User: How can a small helical binder grip a site where greasy side chains lie among charged ones and exposed backbone? The target is a YbaK/EbsC family protein from Streptococcus.

Target sequence: MKVVLENLNCTDKVAIMEIDDSFTNGRQIVDTYQFPEELGINTLFFKGKKGKQVDYLAILAPFKKKVVTKTIKKNLGYRDLEFLDKNEAEQITHQEFGAFSPFGLPSDWKILTSEDITNMPELIIGSGERRLTLKIEGKLLLELSNISVVPQNMDYIS

Starting 64-residue binder: MRKLTPKEETQYRGLLVIIRYNKRQAEEAGENIDVDKMVKELKKLSDFTEEEIREIILEVLKEP

Computed backbone of the complex, before any changes:
């Protein structure tokens, strides 16, 4: 395991790691490459409805946590909030199921994260392609123009 | 600038975020960007050629 050999200079703030493209979830990646599971962040796609309006959302959550859809619905005013169908997600985002990523999403999507995630010195997240995974500083996520940091008193993950 | 496929548009939007972050971090540290190194790393994430990636990086570096 080459934990210490990564280049950490200021010109290379993203580590791009090639992985077996047959993997469809972060657990397979963690188990095979022995990354610390606590660094793993899932990108989960949702469709939210309020009135006639349909919103698309990407919600970031640690591997061991689940999104609490009731909390999101209540705070954002959605009548319905459900996982986006994986085939629809792939068609809209041009990303592969199992590697969904907040990067490259359409500008009218909402991206939700927590302060705890953006404060992580490093995290592992999907690239949009199953053959690649990303190791980034959590604060890089703040460069996403459509990201929102959910207030600490909104317990959207458990 | 050529017409991008939808997949390339997704890649392009992602590349911009990464490049801008690296630019801001280098500015805060008072350091220069190693463009050649960045081209090679970002080639992994896209269907763009190295020349195209270099052009994207240089355009971002010109931003105020």
């Amino acid at each position: 395991m080459k934990v210490v050999l990564e280049n950490l200079n200021c010109t290379d703030k993203v580590a791009i790691m090639e992985i077996d493209d047959s993997f469809t979830n972060g657990r397979q990646i963690v188990d095979t490459y022995q990354f610390p599971e606590e660094l793993g962040i899932n990108t989960l796609f949702f469709k939210g409805k309020k009135g006639k309006q349909v919103d698309y959302l990407a919600i970031l959550a640690p591997f061991k946590k689940k999104v609490v859809t009731k909390t999101i619905k209540k705070n954002l005013g959605y009548r319905d909030l459900e996982f986006l169908d994986k085939n629809e997600a792939e068609q809209i985002t041009h990303q592969e199921f199992g590697a969904f990523s907040p990067f490259g999403l359409p500008s009218d999507w909402k991206i939700l994260t927590s302060e705890d995630i953006t404060n992580m010195p490093e995290l592992i997240i999907g690239s949009g392609e199953r053959r690649l995974t990303l190791k980034i500083e959590g604060k890089l996520l703040l460069e996403l123009s459509n990201i929102s940091v959910v207030p600490q008193n909104m317990d959207y993950i458990s | 600038m050529r017409k991008l496929t939808p997949k390339e548009e997704t890649q392009y939007r992602g590349l911009l975020v990464i490049i801008r972050y690296n630019k801001r971090q280098a500015e805060e540290a008072g350091e220069n960007i190693d463009v050649d190194k960045m081209v090679k790393e970002l080639k992994k994430l896209s269907d763009f050629t190295e020349e195209e990636i270099r052009e994207i990086i240089l355009e971002v570096l010109k931003e105020p």

Model: It has to cover the nonpolar patches while giving buried polar groups a partner. All the structures and binding effects here are computed, not measured. Each trial edits the baseline, the best binder so far.

User: What is your best estimate for valine 17 to arginine with lysine 44 to tryptophan?

Model: Much weaker binding, by this estimate. Binder Val17 rests on target Phe103, Glu143 and Leu144, and binder Lys44 on target Ile16. The variant has no reliable placement. Either larger side chain may crowd the interface.

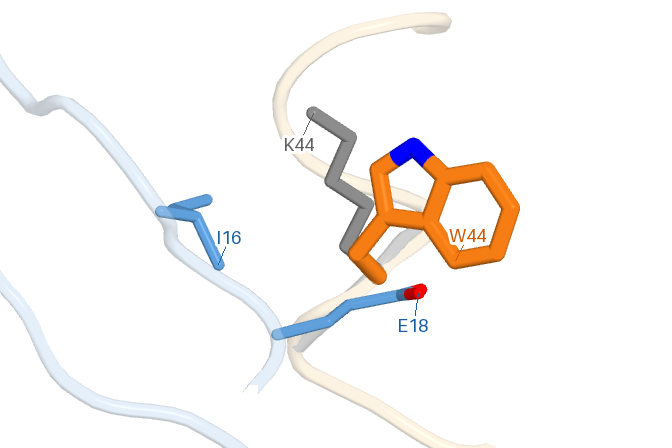
Lysine 44 to tryptophan, overlaid on the earlier pose near target Ile16 and Glu18, with the old side chain gray, the new one orange and target residues blue. Here and below, any dashes link polar atoms that lie close in one sampled model; the text counts only contacts that most of the models share.

User: With asparagine 22 to phenylalanine and lysine 44 to isoleucine, does the binder become less sticky?

Model: No, it is predicted to be stickier. Position 22, in the first helix, trades target Lys13 for Val14. Position 44, in the second, keeps target Ile16 and its backbone hydrogen bond to Arg131, and adds Leu132. Both plausibly match greasy side chains to greasy strands. The pair enters the baseline.

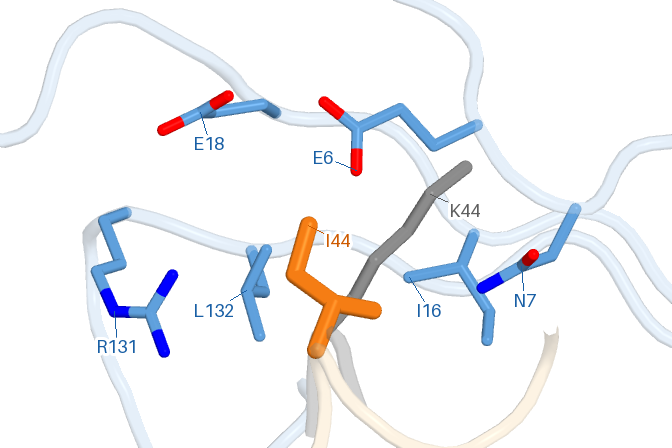
Lysine 44 to isoleucine, with target Ile16, Glu18, Arg131 and Leu132.

User: Is glycine 14 to asparagine with glutamate 41 to serine likely to be harmful?

Model: Yes, likely very harmful. Binder Gly14 grazes target Phe103 and Gly104, while binder Glu41 skims target Asn9, Cys10 and Ile16. No dependable pose emerges afterward, and those faint contacts don't explain why.

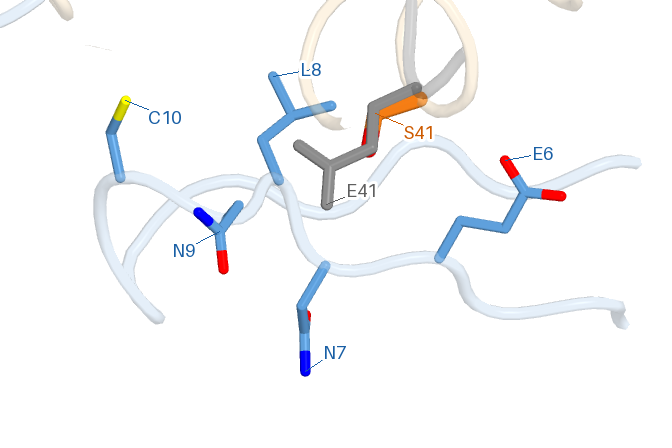
Glutamate 41 to serine, beside the target loop from Glu6 to Cys10.

User: How is binding affected by glutamate 41 to leucine with leucine 45 to arginine?

Model: Negatively, in the prediction. Binder Leu41 gains packing on target Leu8, Thr11 and Ile16. Binder Arg45 keeps target Ile16 and hydrogen-bonds to the Ser127 backbone. Placing a charge against Ile16 may cost more than these contacts return.

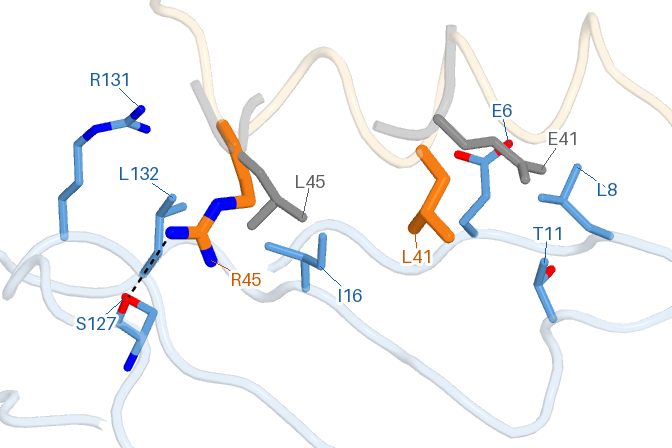
Glutamate 41 to leucine and leucine 45 to arginine, with target Leu8, Thr11, Ile16 and Ser127.

User: Does proline 6 to glutamine with arginine 13 to glutamine strengthen, weaken or preserve binding?

Model: It weakens it greatly, by this estimate. Binder Pro6 sits against target His94, and binder Arg13 hydrogen-bonds to the backbone of target Gly104 and Leu105. The variant finds no convincing pose. Glutamine may be too short to replace arginine, though losing proline could matter too.

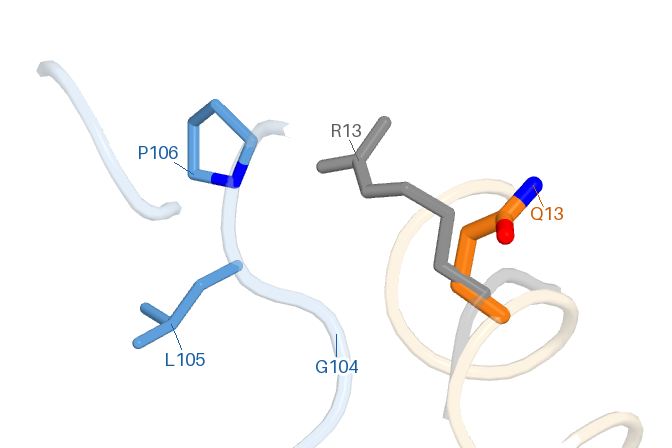
Arginine 13 to glutamine, with target Gly104, Leu105 and Pro106.

User: Do threonine 10 to glycine and glycine 14 to threonine make it less sticky?

Model: No, stickier, as modelled. Position 10 surrenders its hydrogen bond to the target's Thr93 backbone and now only brushes Gly104. Binder Thr14 packs against target Phe103 and hydrogen-bonds to the Gly104 backbone. Threonine's methyl and hydroxyl seem to suit this mixed spot. Both edits are carried forward.

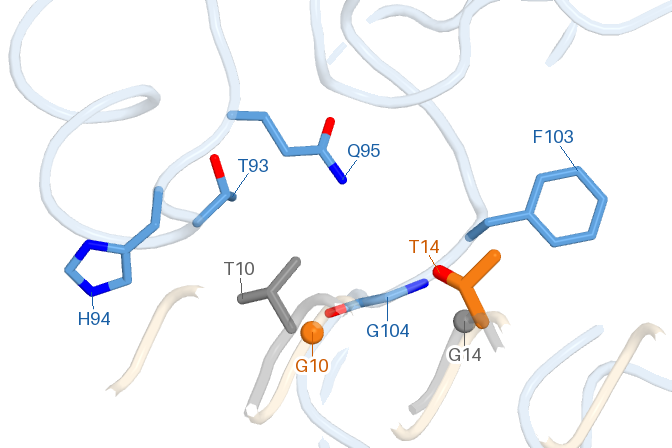
Threonine 10 to glycine and glycine 14 to threonine, with target Thr93, Phe103 and Gly104.

User: Is valine 17 to alanine with methionine 38 to leucine likely to hurt?

Model: No, it is likely beneficial. Binder Ala17 keeps target Phe103 and Glu143 but leaves Leu144. Position 38, previously without a steady contact, grazes target Leu5 and Asn7. Binder Arg20 now reaches target Glu143, and binder Lys37 hydrogen-bonds to the target's Glu6 backbone. The smaller alanine may let the helices settle closer. Both edits join the baseline.

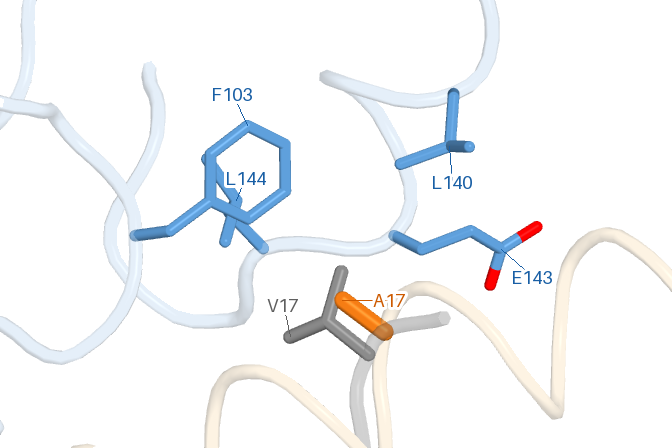
Valine 17 to alanine, with target Phe103, Leu140, Glu143 and Leu144.

User: What do glutamine 25 to threonine and leucine 42 to tyrosine do to binding?

Model: They are predicted to reduce it. Position 25 moves from target Cys10 to Lys13, and position 42 goes from light contact to packing on target Val14 and Ile16. The pose shifts, and binder Ala17 and Arg20 lose target Glu143. The ring may be wedging the binder aside.

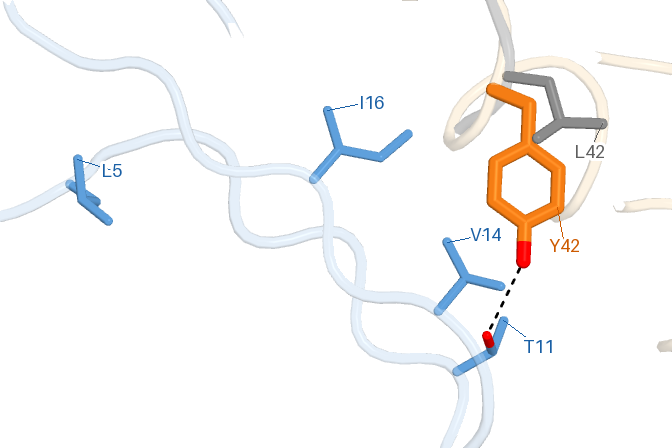
Leucine 42 to tyrosine, with target Leu5, Thr11, Val14 and Ile16.

User: Your estimate for phenylalanine 22 to leucine with leucine 45 to valine?

Model: Weaker binding, by this estimate. Binder Phe22 spans target Leu5, Asn7, Cys10 and Val14, whereas leucine reaches only Leu8. Binder Val45 keeps target Ile16 and adds Leu132, but binder Ile44 loses Ile16 and Glu18. The broad ring probably covers this patch better.

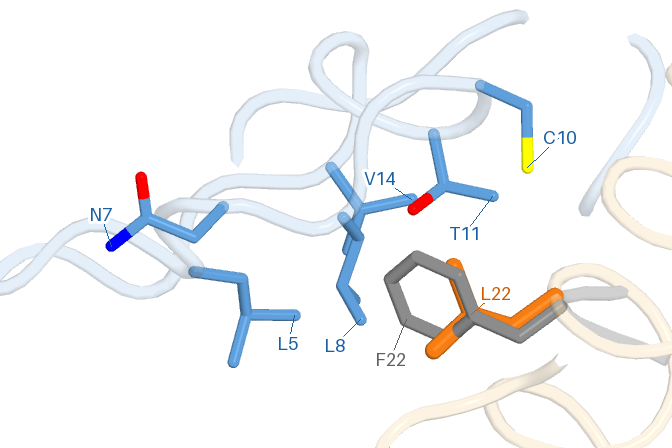
Phenylalanine 22 to leucine, with target Leu5, Asn7, Leu8, Cys10 and Val14.

User: With arginine 13 to glutamate and leucine 42 to tyrosine, is it less sticky?

Model: Yes, it is expected to be. Binder Tyr42 again meets target Val14 and Ile16, now with a hydrogen bond to the Val14 backbone. But binder Glu13 loses arginine's bonds to target Gly104 and Leu105, presumably because a carboxylate cannot donate to backbone carbonyls.

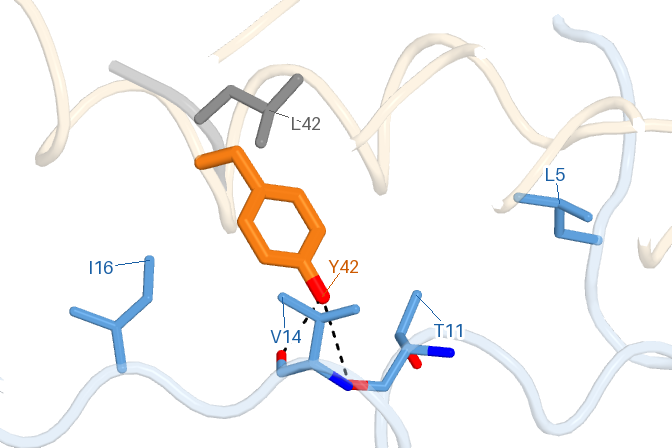
Leucine 42 to tyrosine, near target Val14 and Ile16.

User: Is glycine 30 to asparagine with glutamate 41 to serine likely to be harmful?

Model: No, likely neutral, so the baseline stays. Binder loop position 30 has no lasting target contact either way. Binder Ser41 keeps target Leu5 but loses Glu6, while binder Phe22, Lys37 and Leu38 pick up target Leu8. Serine's tolerance here casts suspicion on asparagine 14 in the earlier pairing, although the baseline has since changed.

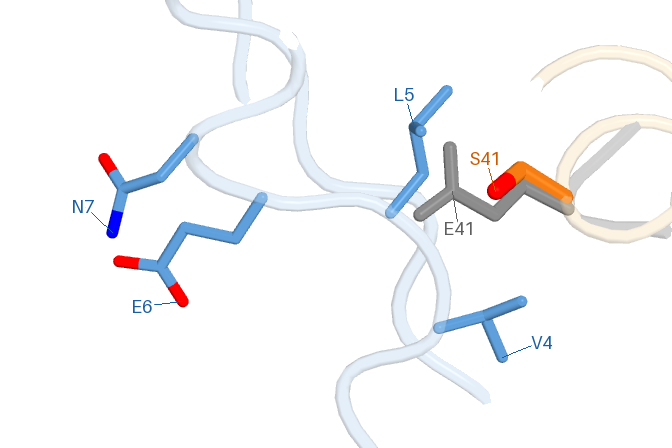
Glutamate 41 to serine, with target Val4, Leu5, Glu6 and Asn7.

User: How is binding affected by arginine 20 to histidine with leucine 38 to tryptophan?

Model: It isn't, really, in the prediction, and neither edit is kept. Binder His20 leans on target Glu143 as arginine does, and binder Trp38 gives up only faint contacts with target Leu5 and Asn7. Both positions seem permissive.

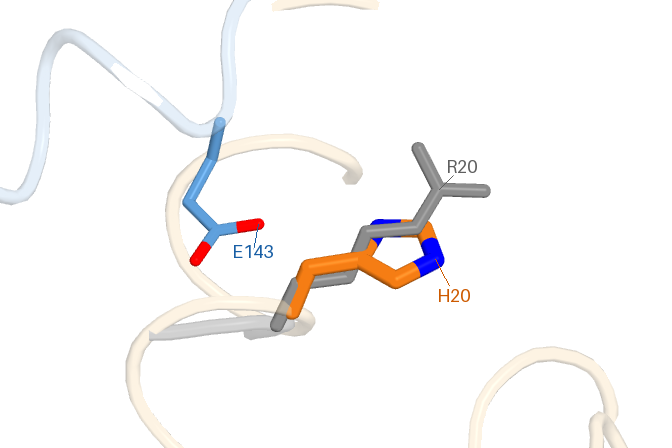
Arginine 20 to histidine, beside target Glu143.

User: Does arginine 13 to proline with isoleucine 44 to asparagine strengthen, weaken or preserve binding?

Model: It weakens it sharply, by this estimate, leaving no trustworthy pose. Proline cannot make arginine's hydrogen bonds to target Gly104 and Leu105, and it tends to break helices. Asparagine is a polar substitute for isoleucine against target Ile16 and Leu132. Either could be responsible.

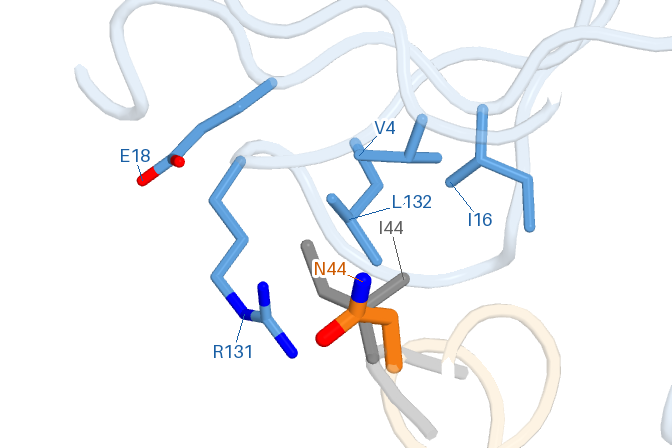
Isoleucine 44 to asparagine, with target Ile16, Glu18, Arg131 and Leu132.

User: Do alanine 17 to leucine and isoleucine 44 to valine make it less sticky?

Model: Yes, far less, as modelled. Binder Leu17 adds target Leu140 and Leu144, but binder Arg20 loses target Glu143 and binder Tyr21 loses target Lys139. Binder Val44 gains target Val4 while leaving Glu18 and Leu132. One site may be overfilled and the other underfilled.

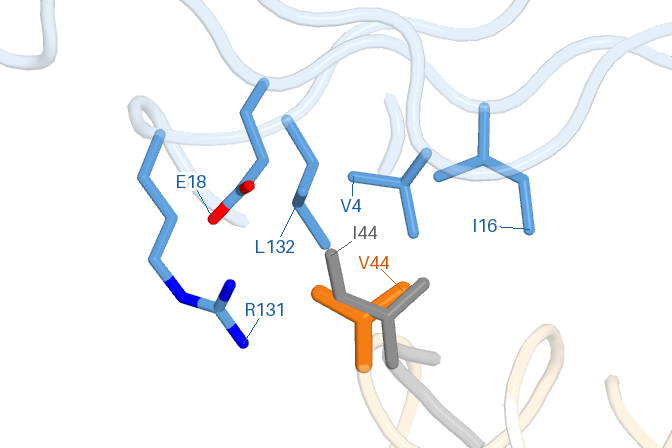
Isoleucine 44 to valine, with target Val4, Ile16, Glu18 and Leu132.

User: Is arginine 13 to tyrosine with isoleucine 44 to tyrosine likely to hurt?

Model: Yes, likely a great deal. Binder Tyr13 loses the target's Gly104 and Leu105 and finds no stable replacement. Binder Tyr44 keeps the backbone bond to target Arg131 but trades Ile16, Glu18 and Leu132 for Val4. Neither ring seems to fit.

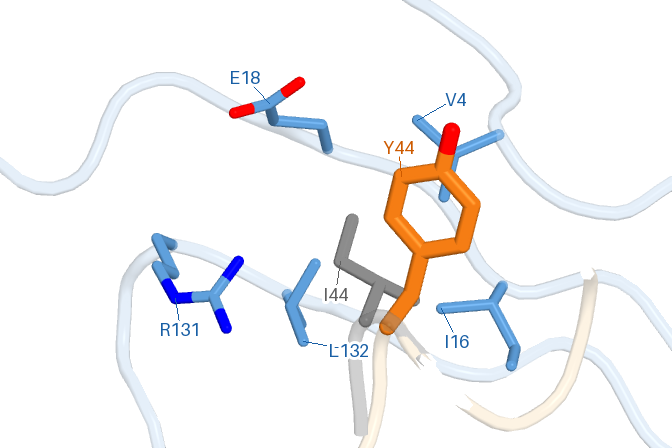
Isoleucine 44 to tyrosine, with target Val4, Ile16, Arg131 and Leu132.

User: How does binding respond to arginine 24 to glutamine with aspartate 34 to lysine?

Model: Negatively, according to the prediction. Neutral Gln24 on the binder loses arginine's salt bridge to target Glu143, the likelier cause. Binder loop position 34 merely swaps a glancing contact with target Asn7 for one with Leu8.

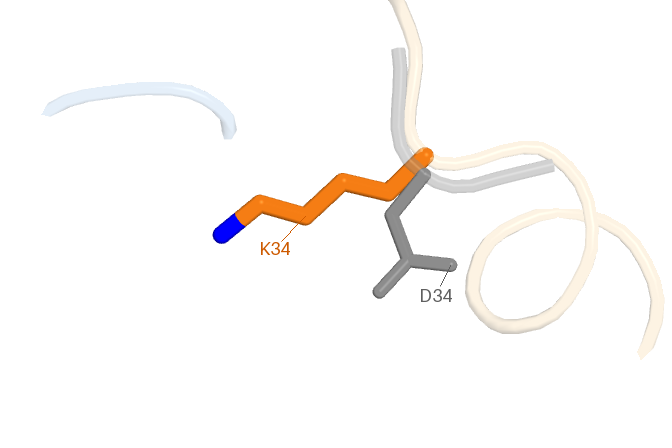
Aspartate 34 to lysine, with no target residue near enough to draw.

User: Your estimate for lysine 7 to aspartate with glutamine 11 to arginine?

Model: Much weaker binding, by this estimate. Faint contacts become firmer, as binder Asp7 packs on target His94 and binder Arg11 forms a salt bridge with target Glu129. Farther away, binder Lys37 and Glu41 lose their hydrogen bonds to the target's Glu6 backbone. The contacts don't explain so large a drop.

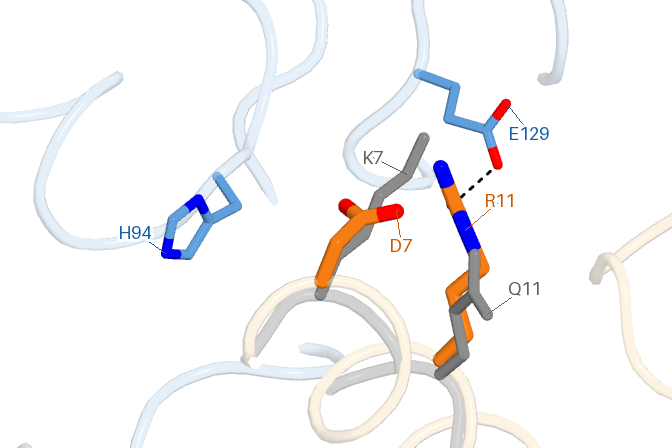
Lysine 7 to aspartate and glutamine 11 to arginine, with target His94 and Glu129.

User: With isoleucine 33 to leucine and leucine 42 to alanine, is it less sticky?

Model: Yes, it is predicted to be. Position 33 loses its light touch on target Leu8, and position 42 its slight contact with target Leu5 and Ile16. Binder Phe22 also leaves target Leu5. The original side chains may help brace the binder's own fold.

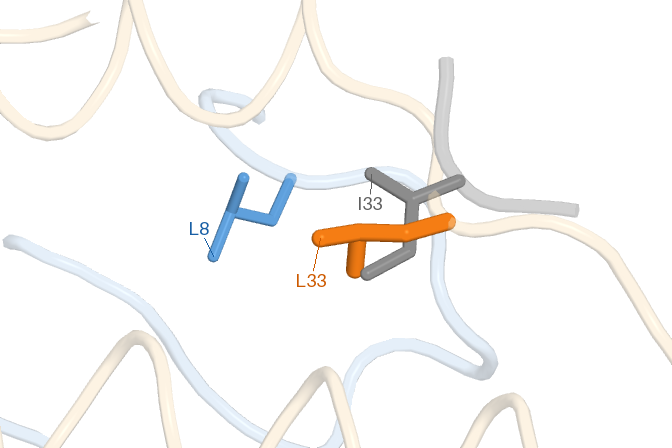
Isoleucine 33 to leucine, near target Leu8.

User: Which design is best overall?

Model: The baseline carrying Gly10, Thr14, Ala17, Phe22, Leu38 and Ile44. It is predicted to bind far better than the start, with a confidently modelled interface.

Final binder: MRKLTPKEEGQYRTLLAIIRYFKRQAEEAGENIDVDKLVKELKILSDFTEEEIREIILEVLKEP

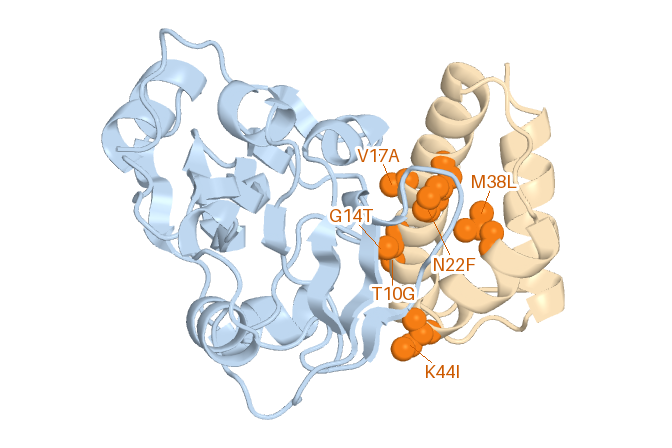
The whole final complex, with the target pale blue, the binder pale orange and side chains that differ from the start as orange spheres.

User: So what does this target want from a binder?

Model: Edits came in pairs, so individual preferences are inferences. On the binder's first helix, the predictions favor arginine at 13 for the target's Gly104 and Leu105 backbone, threonine at 14 and a small residue at 17 against target Phe103, a broad ring at 22 over target Leu5 and Val14, and a positive charge at 24 for target Glu143. Binder Tyr21 hydrogen-bonds to target Glu137 and binder Glu28 pairs with target Lys139, though neither is tested.

On the second helix, they favor isoleucine at 44 against target Ile16 and Leu132, with leucines at 42 and 45. Binder positions 20, 30, 38 and 41 look more forgiving.

The predictions argue against replacing binder Arg13, adding bulk at 17, putting rings at 42 or 44, or placing a charge at 45. They also caution against chasing new contacts, which often come at the expense of existing ones.